Scientist: Which surface of the Ragulator complex protein LAMTOR5 does this nanobody cover?

The target sequence is: MESALEEHLDETMKNPAVVGVLCTDQQGHTLGCRGSLTDDQGGVVSVLAQQAAALCKDPTDTPTVVLESDTGNVLVRRHGTITVAVHKIAS

The starting nanobody is: EVQLVESGGGLVQPGGSLTLSCAASGFTFSIHAMAWYRQAPGKKRELVAFITSDGSTRYMDSVKGRFTISRDNAKNSVYLQMNSLRAEDTAVYYCAAFVGLLLGTSWGQGTLVTVSS

Folding the sequences together gives this model.
């Protein structure tokens, strides 16, 4: 039985530019993942988003972290109590 | 330590076929997506084919119908079957593993494919 989160992960993967997606809670526990991103990466994703938010004066700011490389980009952003990482193919 | 070793490249005539292999070690192969990239002289490295841990595949448009990516988790190996080869497929082909941190892409040394008369 799929949760609403699992359906959203599946929908995100339908974008042809997306090869991976991961969602994690504030403690770094992976809530779900697909494709190029794996369950054990929830901790590093959560910490990355947490540290990025710490760079903002306003604690309600939710910056997007973009990790760029020749093999793709990973975008990490906090959305409320979850953090989402998306791995997109570079053109 | 992650290690990827590509093999199977060579010189082939247009219309010919090659099978590339990539032997992987140093990580839990069965849970990681794998890919083939290629880089022609003077061009950026580009994704050719992608395969998830559970076998879902994705291909760049120019190779759809000609190339097939596959994996054998028992042998820790990923393959690229290349058919109907064209001169534009000439490139160094790299096996890639999506391990480590988010963009923890580990690369092999590459295998050269030359398509020429």
């Amino acid at each position: 039985m799929e949760s609403a989160l699992e359906e959203h992960l599946d929908e995100t993967m339908k974008n042809p530019a997306v090869v991976g997606v991961l969602c994690t809670d504030q403690q770094g526990h992976t809530l779900g993942c697909r494709g190029s991103l794996t369950d054990d990466q929830g901790g590093v994703v959560s910490v990355l988003a947490q540290q990025a938010a710490a760079l903002c004066k306003d604690p309600t700011d939710t910056p997007t972290v973009v990790l760029e490389s020749d093999t793709g980009n990973v975008l990490v952003r906090r959305h409320g109590t979850i953090t989402v990482a998306v791995h997109k193919i570079a053109s | 330590e992650v290690q990827l070793v590509e093999s199977g490249g060579g010189l082939v005539q247009p219309g010919g076929s090659l099978t590339l292999s990539c032997a992987a070690s140093g990580f839990t192969f069965s849970i990681h997506a794998m890919a083939w990239y290629r880089q022609a002289p003077g061009k950026k490295r580009e994704l050719v084919a992608f395969i998830t841990s559970d076998g879902s595949t994705r291909y760049m448009d120019s190779v759809k119908g000609r190339f097939t990516i596959s994996r054998d988790n028992a042998k820790n190996s990923v393959y690229l079957q290349m058919n109907s080869l064209r001169a534009e497929d000439t490139a160094v082909y790299y096996c890639a593993a999506f391990v480590g941190l988010l963009l923890g892409t580990s690369w092999g040394q590459g295998t050269l494919v030359t398509v020429s008369s």

Colleague: It covers a patch of mostly hydrophobic strand residues, bordered by helices and by loops that offer backbone groups and small polar side chains. All structures and outcomes here come from computation, so better and worse describe predictions, not measured affinities. Numbering runs sequentially along each chain, without an antibody scheme. Each round makes replacements in the best binder so far, the parent sequence.

Scientist: Does the variant with F50->L and T52->S outperform the parent sequence at binding?

Colleague: No, they are predicted to perform alike, so neither replacement is kept. In CDR2, F50 rests against target V19, G35 and S36, while the smaller leucine reaches only V19. S52 settles against target G35, which threonine only grazed, so one change may offset the other.

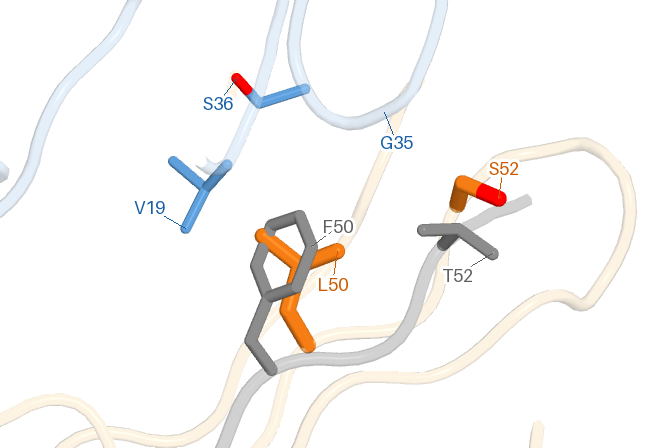
F50->L and T52->S beside target V19, G35 and S36, with old side chains gray, new ones orange and target residues blue. Throughout, dashed lines are the polar contacts of just the one model drawn; the text goes by what most predictions agree on, which may be fewer bonds.

Scientist: Good or bad for binding: L103->F?

Colleague: Neither, by prediction, and leucine stays. This CDR3 residue trades contact with target V74 and H87 for contact with L67, plausibly an even exchange of nonpolar packing.

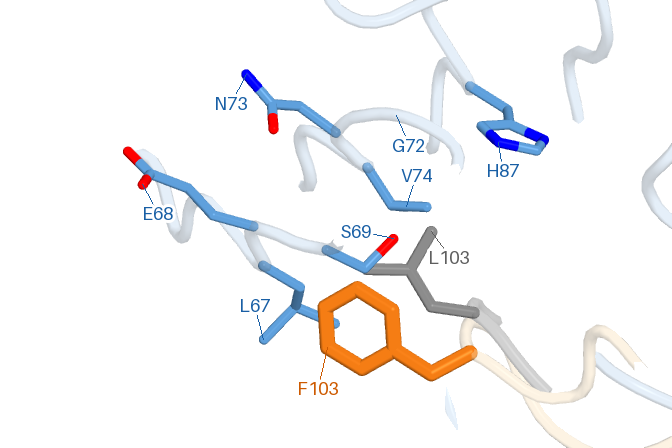
L103->F among target residues including L67, V74 and H87.

Scientist: After L103->Q, does the nanobody bind more or less avidly?

Colleague: Apparently neither; modelled binding looks unchanged, and the parent sequence stands. The polar glutamine gives up target V74 and H87, and binder G100 loses its backbone hydrogen bond to target Q41. The contacts don't explain why these losses are tolerated.

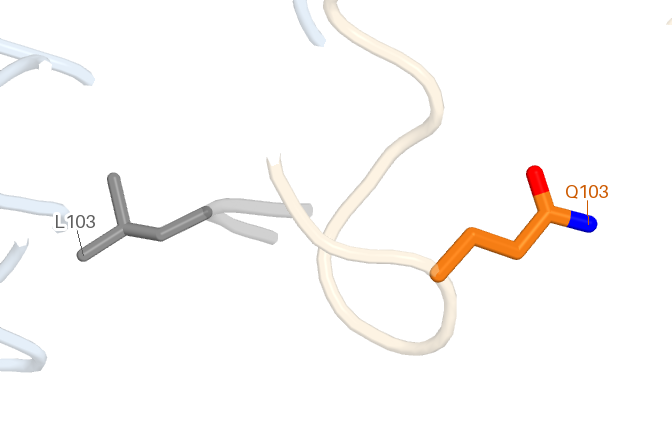
L103->Q, with the old binder laid onto the new pose.

Scientist: Say whether R58->K raises binding.

Colleague: It does in the prediction, and K58 enters the parent sequence. In CDR2, arginine hydrogen-bonds to the backbone of target M13, P16 and V18; lysine bonds to that of M13, N15 and V18. Its compact ammonium group may fit this cluster of carbonyls better, although binder A33 loses contact with target S36.

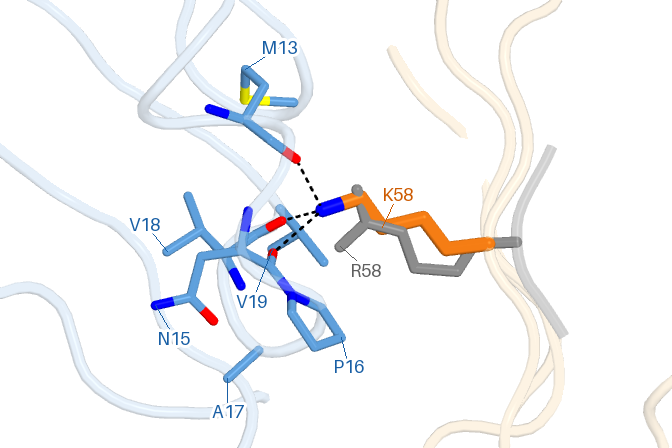
R58->K beside target M13, N15, P16 and V18.

Scientist: Does the I31->Y variant outperform this parent sequence?

Colleague: No, their computed binding is alike, so isoleucine remains. Either side chain at this CDR1 position only brushes target T38, which probably leaves the ring little to contribute.

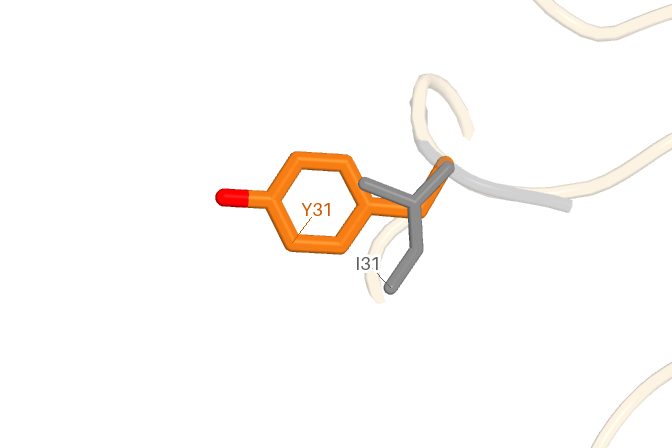
The binder replacement I31->Y.

Scientist: Is F98->T good or bad for binding?

Colleague: Bad, with a large predicted drop, and it is discarded. F98 in CDR3 lies against target S36 and H87. The threonine variant cannot be placed reliably, suggesting that a small polar side chain cannot supply the ring's packing.

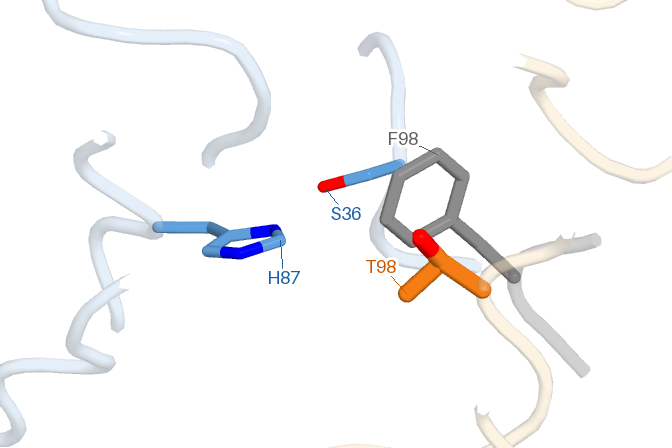
F98->T with target S36 and H87.

Scientist: With F50->Q and F98->Y together, is binding more or less avid?

Colleague: Far less avid, the prediction suggests, so both phenylalanines stay. Between them they cover target V19, G35, S36 and H87, whereas the variant has no dependable binding arrangement. Both replacements add polarity, but this round cannot apportion the blame.

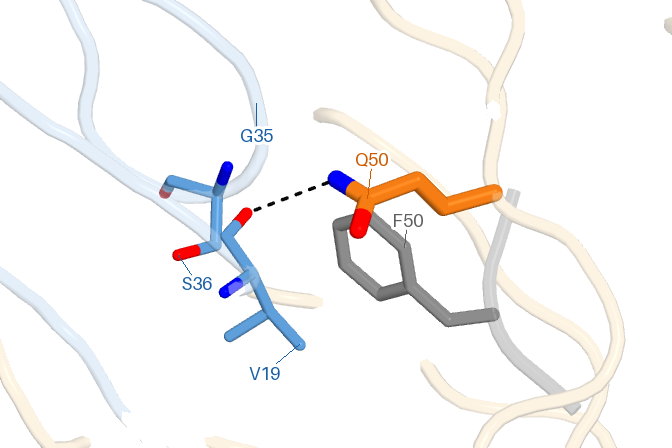
F50->Q with target V19, G35 and S36.

Scientist: Tell me whether F50->Y alone raises binding.

Colleague: It doesn't; it sharply lowers predicted binding and is dropped. The binder's placement becomes uncertain, though tyrosine adds only a hydroxyl. Perhaps the spot against target V19, G35 and S36 lacks room or a hydrogen-bond partner for it.

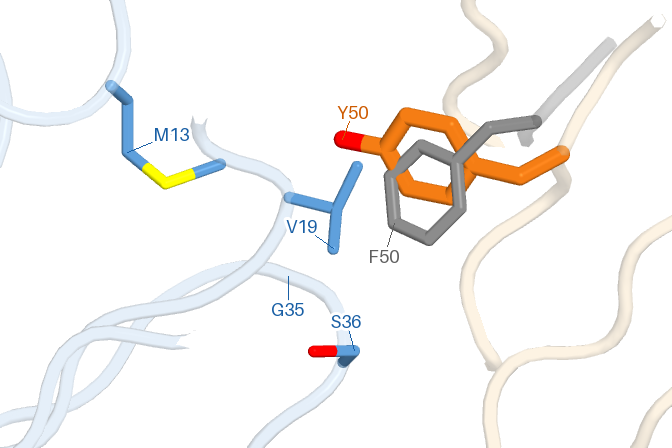
F50->Y near target M13, V19, G35 and S36.

Scientist: Does the T105->D variant bind better than the parent sequence?

Colleague: No, they are expected to perform alike, and threonine stays. T105 in CDR3 touches and hydrogen-bonds to target T71. Aspartate makes no lasting contact, and binder L102 leaves target V45, so those interactions seem dispensable.

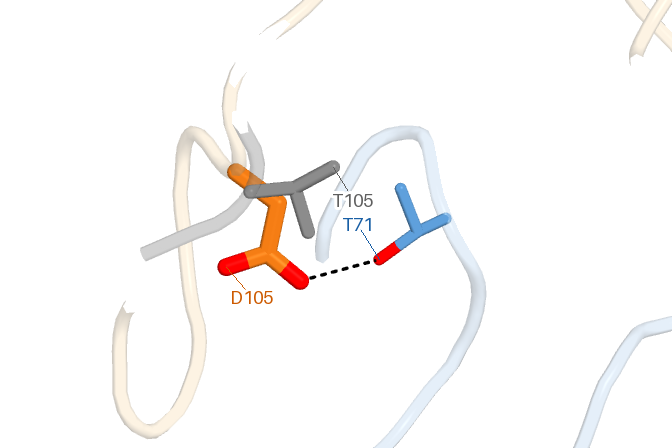
T105->D beside target T71.

Scientist: Good or bad for binding: F98->L?

Colleague: Bad, as modelled, so it isn't kept. Leucine retains target S36 and reaches V19 and T71, but loses H87. Its neighbours shift too: binder G100 swaps its hydrogen bond from target Q41 to the S36 backbone, and binder A33 and L101 gain contacts while F50 and L102 lose some. Hydrophobic character apparently replaces only part of what the ring provides.

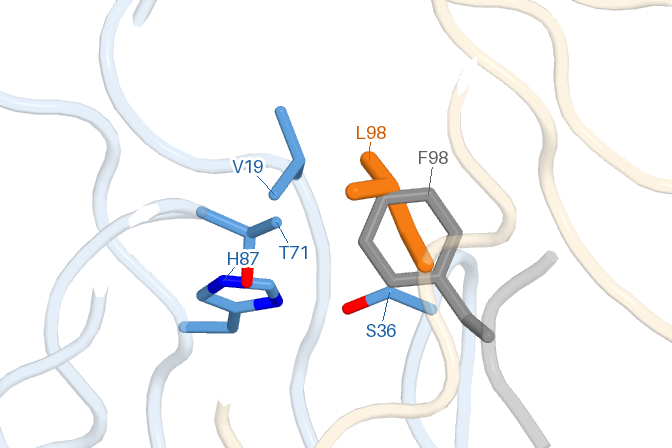
F98->L among target V19, S36, T71 and H87.

Scientist: After K58->F and L102->F, does the binder hold on more or less avidly?

Colleague: Much less avidly, by prediction, and neither is retained. In the parent sequence, K58 bonds to the target backbone and L102 in CDR3 nestles against target Q41, V45 and L67. The variant has no trustworthy pose. Phenylalanine cannot make lysine's hydrogen bonds, though extra bulk at 102 could also matter.

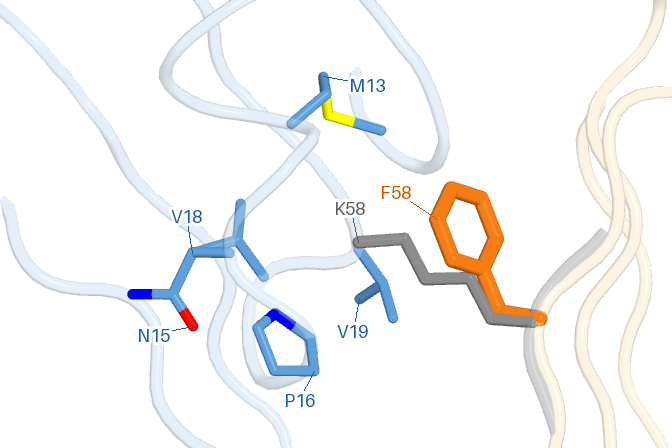
K58->F near target M13, N15 and V18, with the variant laid onto the earlier design's pose.

Scientist: Say whether S30->R raises binding.

Colleague: It doesn't; computed binding is flat, and serine remains. Neither residue at this CDR1 position keeps contact with the target, so the added charge seems to have no partner.

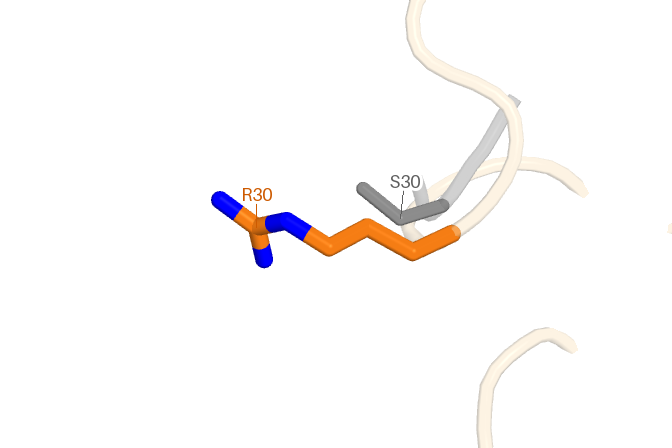
The binder replacement S30->R.

Scientist: Does the T105->S variant outperform the parent sequence?

Colleague: No, they are predicted to bind alike, so nothing changes. Serine keeps a hydroxyl but loses both the hydrogen bond and the packing with target T71. As with aspartate, threonine's contacts appear to count for little.

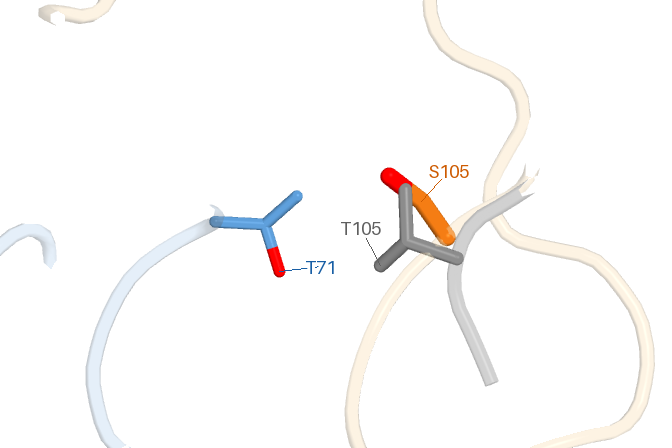
T105->S beside target T71.

Scientist: Are T52->N and K58->M together good or bad for binding?

Colleague: Very bad in the prediction, and both are set aside. N52 only skims target M13 and G35, and binder F50 loses its contact with G35. Methionine leans on target P16, V19 and I89 but lacks lysine's hydrogen bonds to the backbone. That loss is a likely cause, though the pairing leaves it unproven.

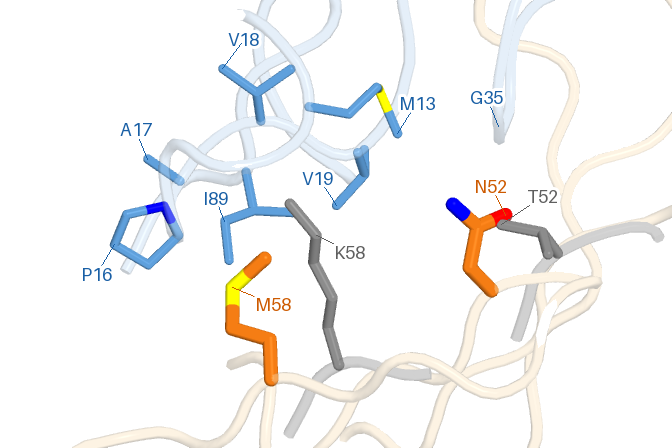
K58->M and T52->N near target M13, P16, V19, G35 and I89.

Scientist: After T52->A and T105->V, is the target bound more or less avidly?

Colleague: More avidly, as modelled, and both join the parent sequence. A52 just grazes target G35, as threonine did. V105 stays against target T71 without the hydrogen bond, while binder L103 gains target N73 and binder L102 loses target V45. Each replacement removes a hydroxyl, which may make burial easier, but neither can take the credit alone.

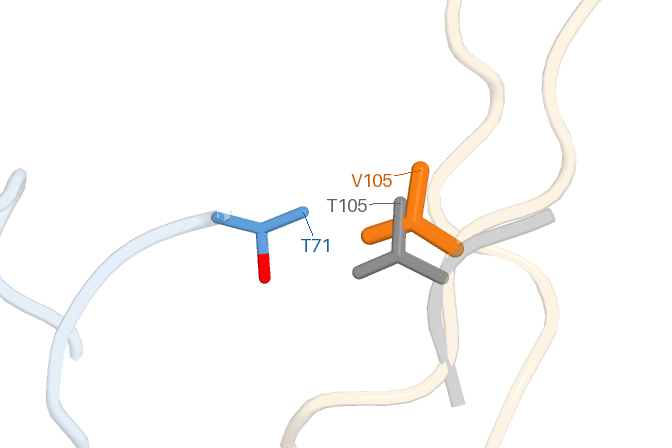
T105->V beside target T71.

Scientist: Does L103->Q raise binding in this parent sequence?

Colleague: It doesn't; it lowers predicted binding and is rejected. Leucine now lies against target L67, S69, N73 and V74, and glutamine holds none of them. Binder L102 also trades target V44 for L67. The same replacement was neutral earlier, so its cost seems to depend on the surrounding sequence.

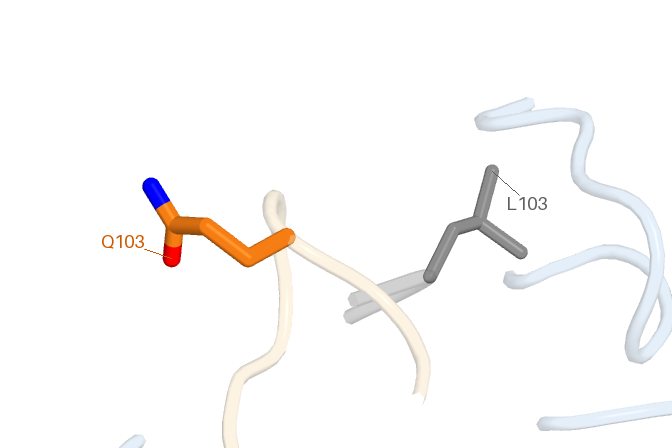
L103->Q, with the old binder superimposed on the new pose.

Scientist: Does the L103->G variant outperform the parent sequence?

Colleague: Yes, it is predicted to, and it is kept. Glycine gives up leucine's packing, but its backbone hydrogen-bonds to target T71. Binder L101 gains target Q41, and binder L102 gains target L67. Glycine's flexibility may let CDR3 settle in a way that glutamine cannot.

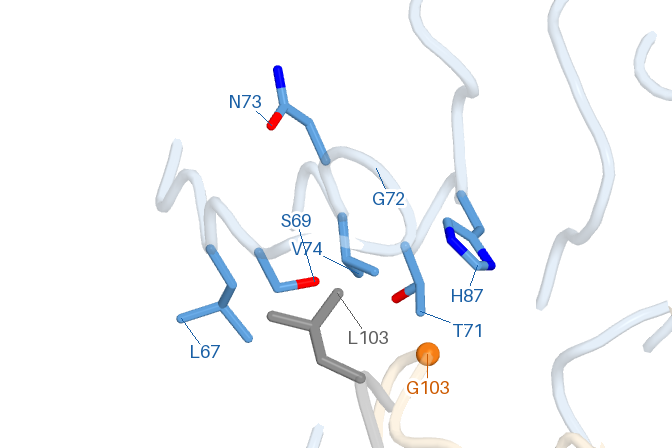
L103->G among target residues including L67, S69, T71, N73 and V74.

Scientist: Which design ranks highest overall?

Colleague: The one carrying T52->A, R58->K, L103->G and T105->V. Its predicted binding is far better than the start's, and its interface is modelled with confidence.

Its sequence is: EVQLVESGGGLVQPGGSLTLSCAASGFTFSIHAMAWYRQAPGKKRELVAFIASDGSTKYMDSVKGRFTISRDNAKNSVYLQMNSLRAEDTAVYYCAAFVGLLGGVSWGQGTLVTVSS

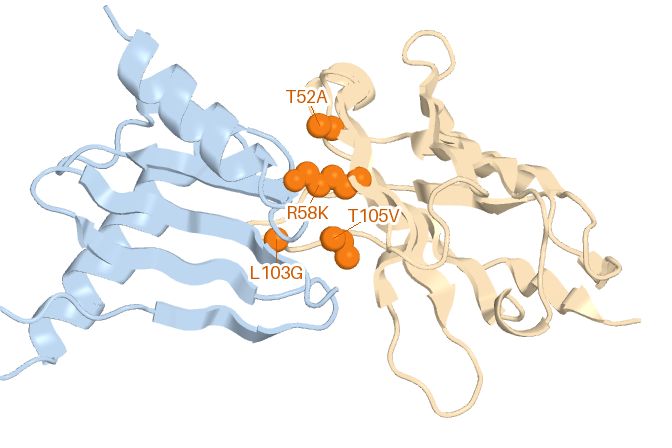
The whole final complex, with the target pale blue, the binder pale orange and side chains that differ from the start as orange spheres.

Scientist: So what does this target want from a binder?

Colleague: The predictions favor phenylalanines at binder positions 50 and 98, covering target V19, G35, S36 and H87, and lysine at 58, bonding to the backbone of target M13, N15 and V18. In CDR3 they favor glycine at 103, alongside an L102 that meets target V44, L67 and V74. Small nonpolar A52 and V105 are favored as a pair. The binder's framework completes the interface, with Y37 and W107 against target T71 and L47 against target I89, though those positions go untested.

The replacements at binder 30 and 31 make no predicted difference. The predictions argue against tyrosine at 50, smaller side chains at 98, glutamine at 103 once A52 and V105 are present and, on the evidence of paired replacements only, hydrophobic residues at 58.